# Editing a minibinder against a SUI1 homolog

A lone glutamine sits on a strand of the target, the protein translation factor SUI1 homolog from the TACK group of archaea. The site around it combines glycines and hydrophobic side chains with many lysines and arginines. Every structure and binding effect described here was computed, and none was measured.

Target sequence: MIDPVTGLPVELLPFEEIEKEELVVKVKMDLRKSKKVTIVEGLSYPEEEMRSLLKEMKRRLSCGGTFKDGVILLQGDHRREVKRILMERGIPEERIEVL

Starting binder, 94 residues: ESEEELAEKFKEKLEEYMEGYSGRATKRVLRLARKRNISDKKDLLALVTKIKKEAKENGEDYEQYEFAKDNFRDLAEDYSEEEFKNLLKRYLVQ

Structure prediction before any mutation:
């Protein structure tokens, strides 16, 4: 079983020296040209699963978005709802940092 | 769902795209689609791809067009080819 945050087999996590920031998915809001954008970084899903997750987010949140360079980008500030979706996907709350 | 309900949902999606970060790119795509009488899914997505390429070549903020392309692709997937054509045509005429 592959950990979706680190991309490592789950059984290796206790034995690897992993930086605390590598164990956390970050959900941020950024202003780009005065528009709010939600940024989701730190996920290591394969690209197909990342695009599936993006599509789910866009449908549930009724917002535009894209996937670029391993990062999900959504129009608007959806940090709280994104955290909820990630938890539904099995990522524990303590491994999700909302900034 | 009635044709009116479908048209309203379609309009609401486009308005969200136009009001967000990809707004300029979305408006440009729709303006050119209207001018060139484009309403088919394939033709619209090809138009978006071409505009994205031109934006990159011109040094524009082409990231908006990445949003726009993905947004229109998702929108197109919600409808059959005939539904999309009719809904986009209806929107562009208004």
């Amino acid at each position: 079983m592959i950990d979706p945050v680190t991309g490592l087999p789950v059984e290796l996590l206790p034995f690897e020296e992993i930086e605390k920031e590598e164990l956390v998915v970050k959900v941020k809001m950024d202003l780009r040209k005065s528009k709010k954008v939600t940024i989701v970084e730190g996920l290591s899903y394969p690209e197909e699963e990342m695009r599936s997750l993006l599509k789910e987010m866009k449908r549930r949140l009724s917002c535009g978005g894209t996937f670029k360079d391993g990062v999900i980008l959504l129009q608007g500030d959806h940090r709280r709802e994104v955290k909820r979706i990630l938890m539904e996907r099995g990522i524990p709350e303590e491994r999700i940092e909302v900034l | 769902e009635s044709e009116e309900e479908l048209a309203e949902k379609f309009k609401e999606k486009l308005e969200e795209y136009m009001e967000g970060y990809s707004g300029r790119a979305t408006k440009r795509v729709l303006r050119l689609a209207r001018k060139r009488n484009i309403s088919d899914k394939k033709d619209l997505l090809a138009l978006v791809t071409k505009i994205k390429k031109e934006a990159k070549e011109n040094g524009e903020d082409y990231e908006q067009y990445e949003f726009a392309k993905d947004n229109f692709r998702d929108l197109a997937e919600d409808y059959s080819e005939e539904e999309f054509k009719n809904l986009l045509k209806r929107y562009l005429v208004q």

The binder met this site mainly through helix 1, the following loop and helix 4. Each variant was made from, and compared with, the best design so far, called the parent sequence.

1. Variant Y21L/F67N behaved in prediction as a severely compromised binder. The binder's loop residue Tyr21 had rested against target Arg32, Lys33 and Val37, while its Phe67, on helix 4, covered target Gly65, Thr66, Leu73, Leu74 and Gln75. No reliable complex emerged, plausibly because so much aromatic surface was gone.

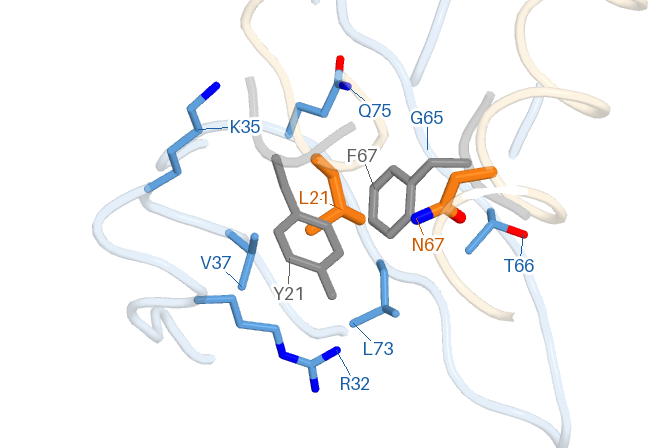
F67N and Y21L near target Arg32, Val37, Thr66 and Leu73, with old side chains gray, new ones orange and target residues blue. The close-ups each come from a single predicted structure, whose polar contacts are dashed; some don't hold up in repeat predictions, and the text doesn't count them.

2. The predicted affinity class for Q64N/D74I was heavily compromised. On binder helix 4, Gln64 had only grazed target Lys33, whereas Asp74 formed a salt bridge with target Lys58. Isoleucine cannot pair with a charge, which may explain why the binder's placement became uncertain.

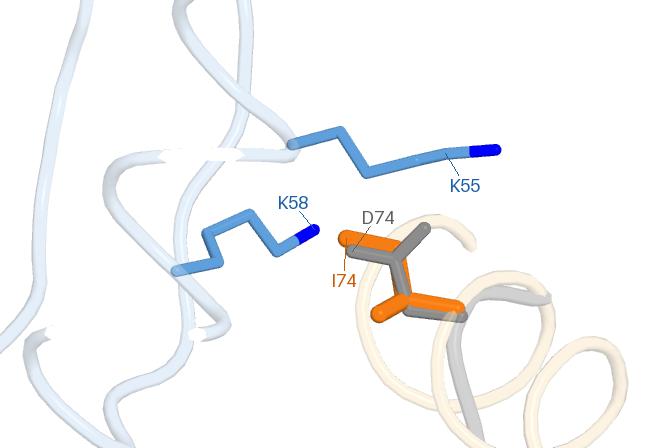
D74I laid onto the parent pose, beside target Lys55 and Lys58.

3. When Y21E/D74Q was assessed, the modelled binder greatly underperformed the parent sequence and found no dependable position. It had given up both the ring lying against target Arg32, Lys33 and Val37 and the charge facing target Lys58. Either loss could have been responsible.

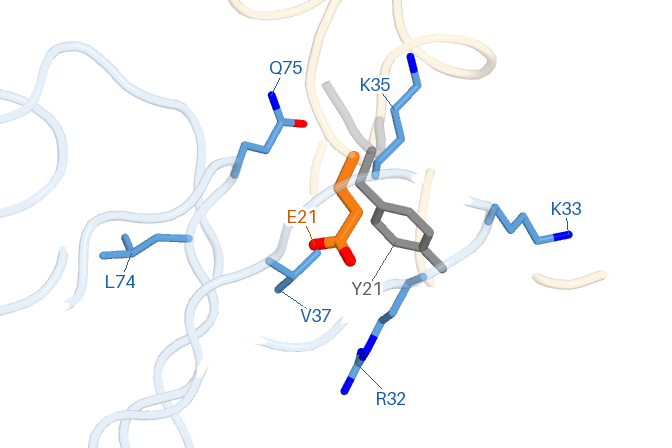
Y21E laid onto the parent pose, near target Arg32, Lys33, Lys35 and Val37.

4. For F67W/D74N, the computed verdict was strongly detrimental, with no trustworthy binding mode. Tryptophan may have been too bulky for the space binder Phe67 filled over target Gly65 and Thr66. Asparagine kept the shape of binder Asp74 but lacked its charge for target Lys58.

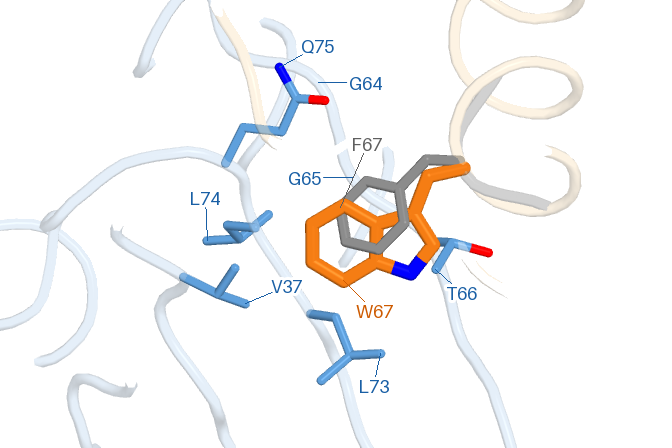
F67W laid onto the parent pose, among target Gly65, Thr66, Leu73 and Gln75.

5. Carrying G20Q/D78A, the binder was expected to attach far less firmly. Its loop residue Gly20 had brushed target Lys35 and Gln75, and its Asp78, on helix 4, had paired with target Arg59. The new arrangement was unresolved, but losing glycine's backbone freedom or that charge pair could have mattered.

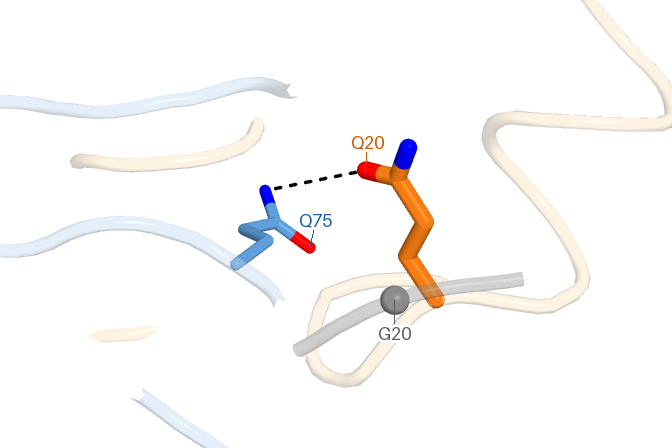
G20Q beside target Gln75.

6. Variant E63I/A76I was modelled as a badly compromised binder that could not be placed with confidence. On binder helix 4, Glu63 had formed a salt bridge with target Arg32, while Ala76 had no lasting partner. The missing acid seemed the simpler explanation, although it was not isolated.

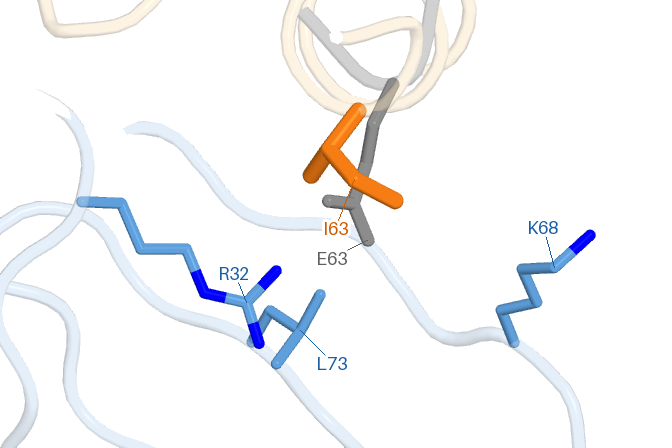
E63I near target Arg32, Lys68 and Leu73.

7. The predicted affinity class for E16I/I51A was improved, and this variant became the parent sequence. On binder helix 1, Glu16 had touched target Cys63 and hydrogen-bonded to target Gly64 and Gln75; Ile16 instead nestled against target Ser62 and Cys63. Binder position 51, on helix 3, stayed out of contact. Elsewhere, binder Glu66, Asp70 and Asn71 gained contacts with target Lys68, Arg51 and Gln75, respectively, while binder Ser22 lost its backbone hydrogen bond to that glutamine. Nonpolar packing may suit the cysteine's loop, but either edit could have helped.

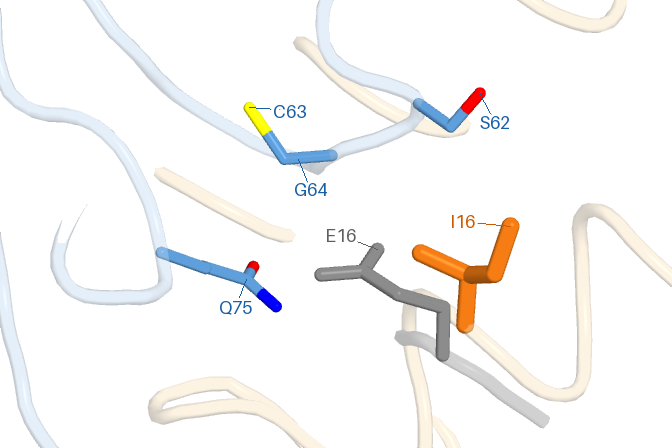
E16I beside target Ser62, Cys63, Gly64 and Gln75.

8. Assessed with E19D/D78R, the binder underperformed the parent sequence in prediction. Its Asp19, on helix 1, kept the backbone hydrogen bond to target Lys35. Binder Asp78 no longer had a steady partner, but arginine there brought positive charge close to target Arg59, suggesting repulsion.

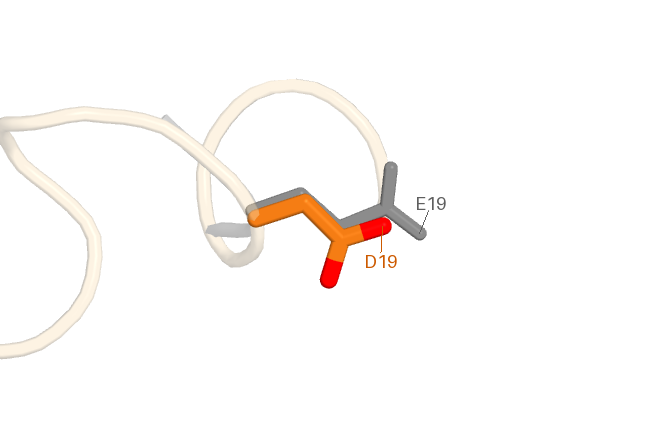
E19D, with no target residue near enough to draw.

9. For D43S/S80T, the computed verdict was inconsequential, and the parent sequence was retained. Neither binder position, 43 on helix 3 or 80 in a loop, engaged the target before or after. Binder Tyr21 added packing against target Lys35 without evident benefit.

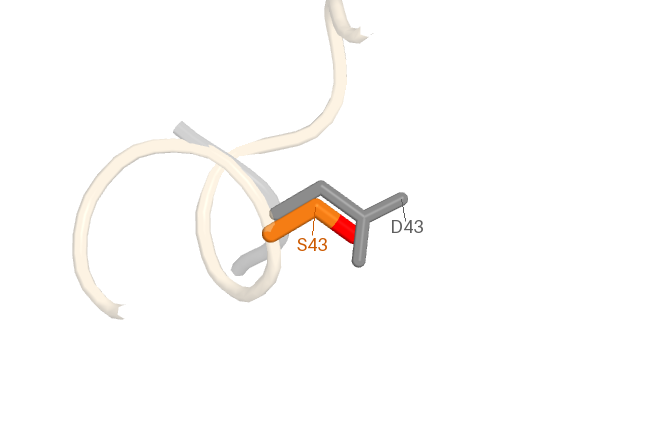
D43S, with no target residue within drawing range.

10. Carrying Y21W/D70T, the binder was predicted to attach much less firmly, and no convincing complex formed. Its Asp70, on helix 4, had paired with target Arg51 and hydrogen-bonded to target Thr66. Threonine removed that charge, while tryptophan may have fitted poorly where tyrosine met target Arg32, Lys33 and Val37.

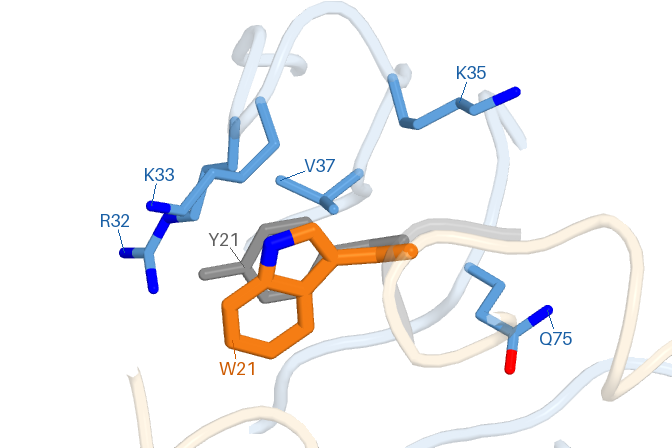
Y21W near target Arg32, Lys33, Lys35 and Val37.

11. Variant E19H/Y21F behaved in the model as a compromised binder. Its His19 preserved the backbone bond to target Lys35, and its Phe21 kept tyrosine's partners and added that lysine, although binder Asp61 lost its packing against target Lys33. These similar contacts explained little; the missing acid or hydroxyl may have mattered.

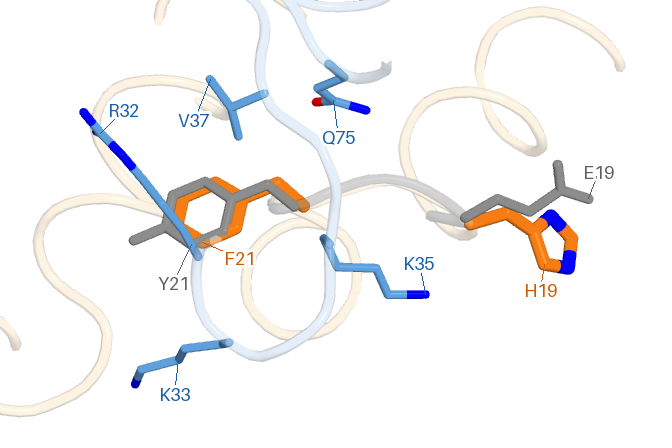
Y21F and E19H near target Arg32, Lys33, Lys35 and Val37.

12. The computed affinity class for R34K/K53E was improved, and both edits entered the parent sequence. These binder positions, on helices 2 and 3, made no sustained target contact before or after. Binder Tyr21 picked up target Lys35, and binder Asp61 stopped packing against target Lys33. The contacts offered no clear cause, though a more negative binder might complement this basic site.

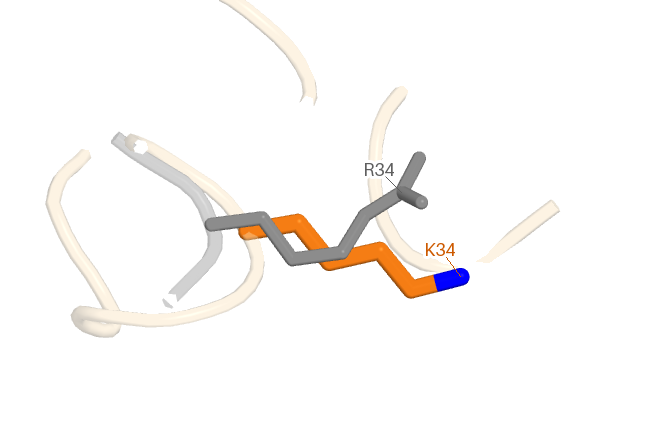
R34K, with no target residue close enough to show.

13. When G20Q/S22Y was assessed, the binder was predicted to underperform the parent sequence. In its loop, Gln20 reached target Lys36 and Gly76, and Tyr22 exchanged serine's hydrogen bond to target Gln75 for packing against target Lys35 and Val37. Binder Tyr17 gained contacts, and binder Glu19 switched its backbone bond from target Lys35 to Gln75. However, binder Tyr21 lost target Arg32 and Lys33, suggesting that its larger neighbours had displaced it.

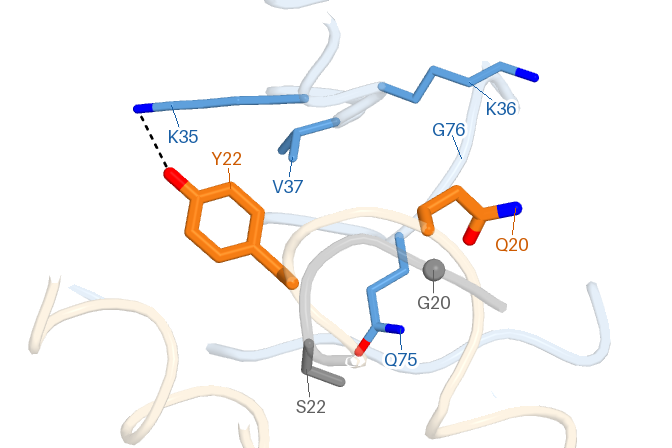
G20Q and S22Y among target Lys35, Lys36, Val37, Gln75 and Gly76.

14. For E19D/N71Y, the predicted verdict was strongly detrimental, leaving the binding mode undefined. Binder Asn71, on helix 4, had lain against target Gly64 and hydrogen-bonded to target Lys58, Gln75 and the Gly65 backbone. Since E19D had earlier preserved its bond to target Lys35, crowding by tyrosine was the likelier cause.

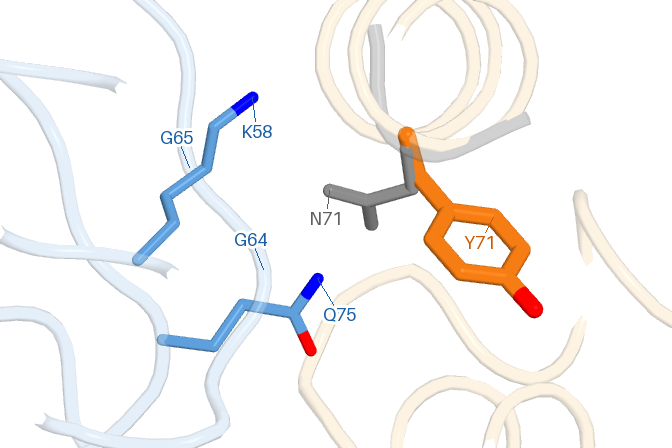
N71Y among target Lys58, Gly64, Gly65 and Gln75.

15. Carrying E19Q/Y21L, the binder was expected to hold on far less firmly. Its Gln19 merely skimmed target Lys35, without the backbone bond. Its Leu21 touched that lysine but lost target Arg32, Lys33 and Val37, apparently lacking the ring's reach. A new backbone bond between binder Asp70 and target Lys58 did not compensate.

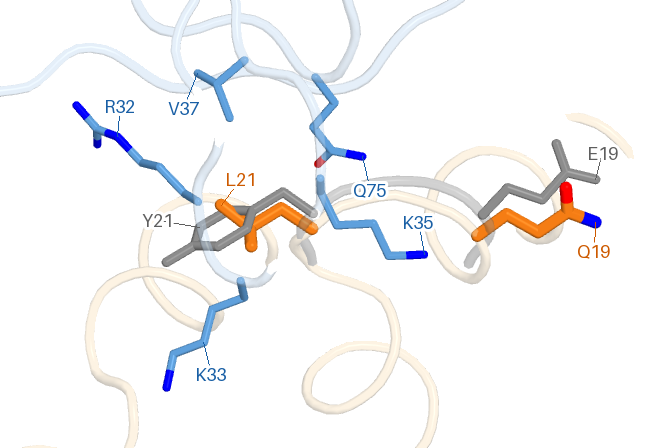
Y21L and E19Q near target Arg32, Lys33, Lys35 and Val37.

16. Variant F67T/D74W behaved computationally as a severely compromised binder with no settled placement. Threonine was probably too small to replace binder Phe67 over target Gly65, Thr66, Leu73 and Gln75, and tryptophan could not reproduce the salt bridge to target Lys58.

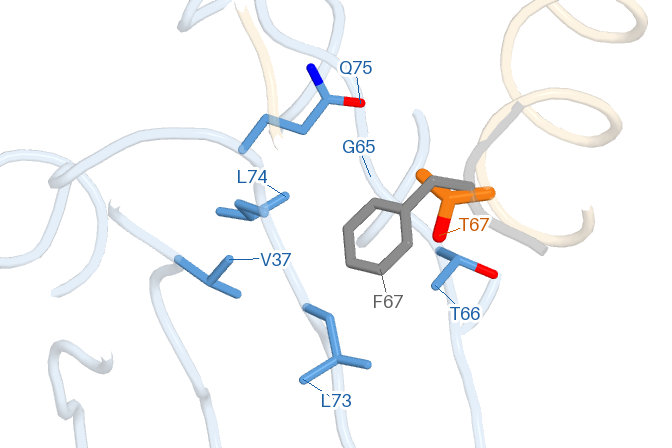
F67T laid onto the parent pose, among target Gly65, Thr66, Leu73 and Gln75.

17. The predicted affinity class for G20N/N71D was heavily compromised, and the complex was uncertain. Unlike binder Asn71, aspartate has no side-chain hydrogen bond donor, which may have disrupted the network around target Gly65 and Gln75. Replacing binder Gly20, near target Lys35, could also have strained the loop.

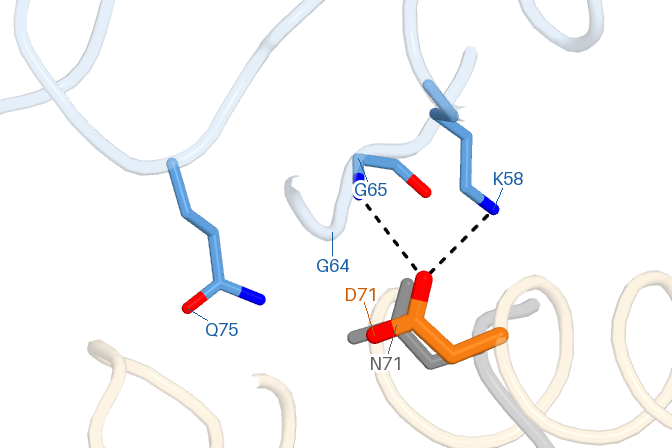
N71D among target Lys58, Gly64, Gly65 and Gln75.

18. Assessed with R24D/K69Y, the modelled binder outperformed the parent sequence, and both edits were kept. Its Arg24, on helix 2, had sat near the like-charged target Lys33; Asp24 made no steady contact, nor did either residue at binder position 69 on helix 4. Binder Asp61 regained target Lys33 and binder Glu63 added a salt bridge to target Lys68, while binder Tyr21 left target Lys35. Relief of repulsion was plausible, as both edits removed positive charge.

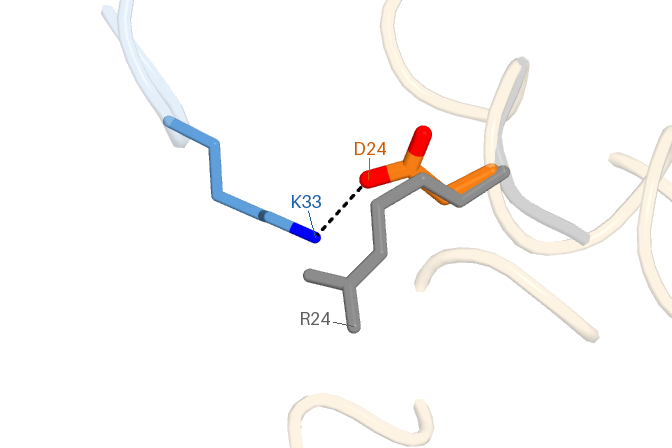
R24D near target Lys33.

The best design carried E16I, R24D, R34K, I51A, K53E and K69Y. It was predicted to bind far better than the start, through a confidently modelled interface.

Final sequence: ESEEELAEKFKEKLEIYMEGYSGDATKRVLRLAKKRNISDKKDLLALVTKAKEEAKENGEDYEQYEFAYDNFRDLAEDYSEEEFKNLLKRYLVQ

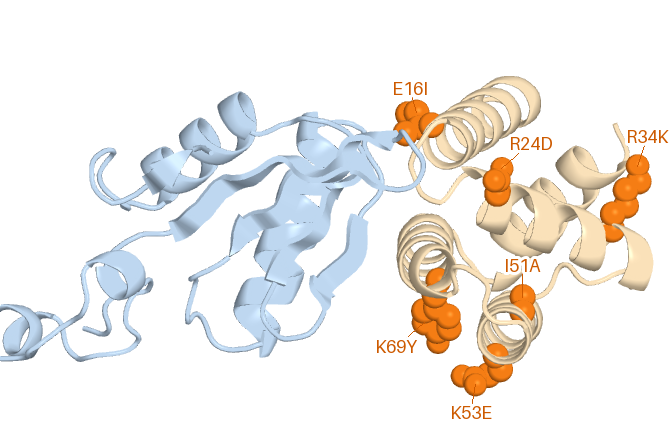
The final complex, with the target pale blue, the binder pale orange and side chains that differ from the start as orange spheres.

For this target, the predictions favored two aromatic anchors on the binder: Tyr21 against target Arg32 and Val37, and Phe67 over target Gly65, Thr66, Leu73 and Gln75. They also favored a small neutral amide at binder position 71 for hydrogen bonding, isoleucine at 16 beside target Cys63, and Glu19 followed by a loop with small residues at 20 and 22. Acids suited the basic surroundings, with binder Glu63 facing target Arg32 and Lys68, binder Asp74 facing target Lys58, and binder Asp70 bonding to target Thr66.

Because edits came in pairs, each preference remains an inference. Taken together, the predictions argued against resizing the aromatic anchors, crowding the loop, replacing binder Asn71, neutralizing the interface acids, or placing positive charge near the target's lysines and arginines.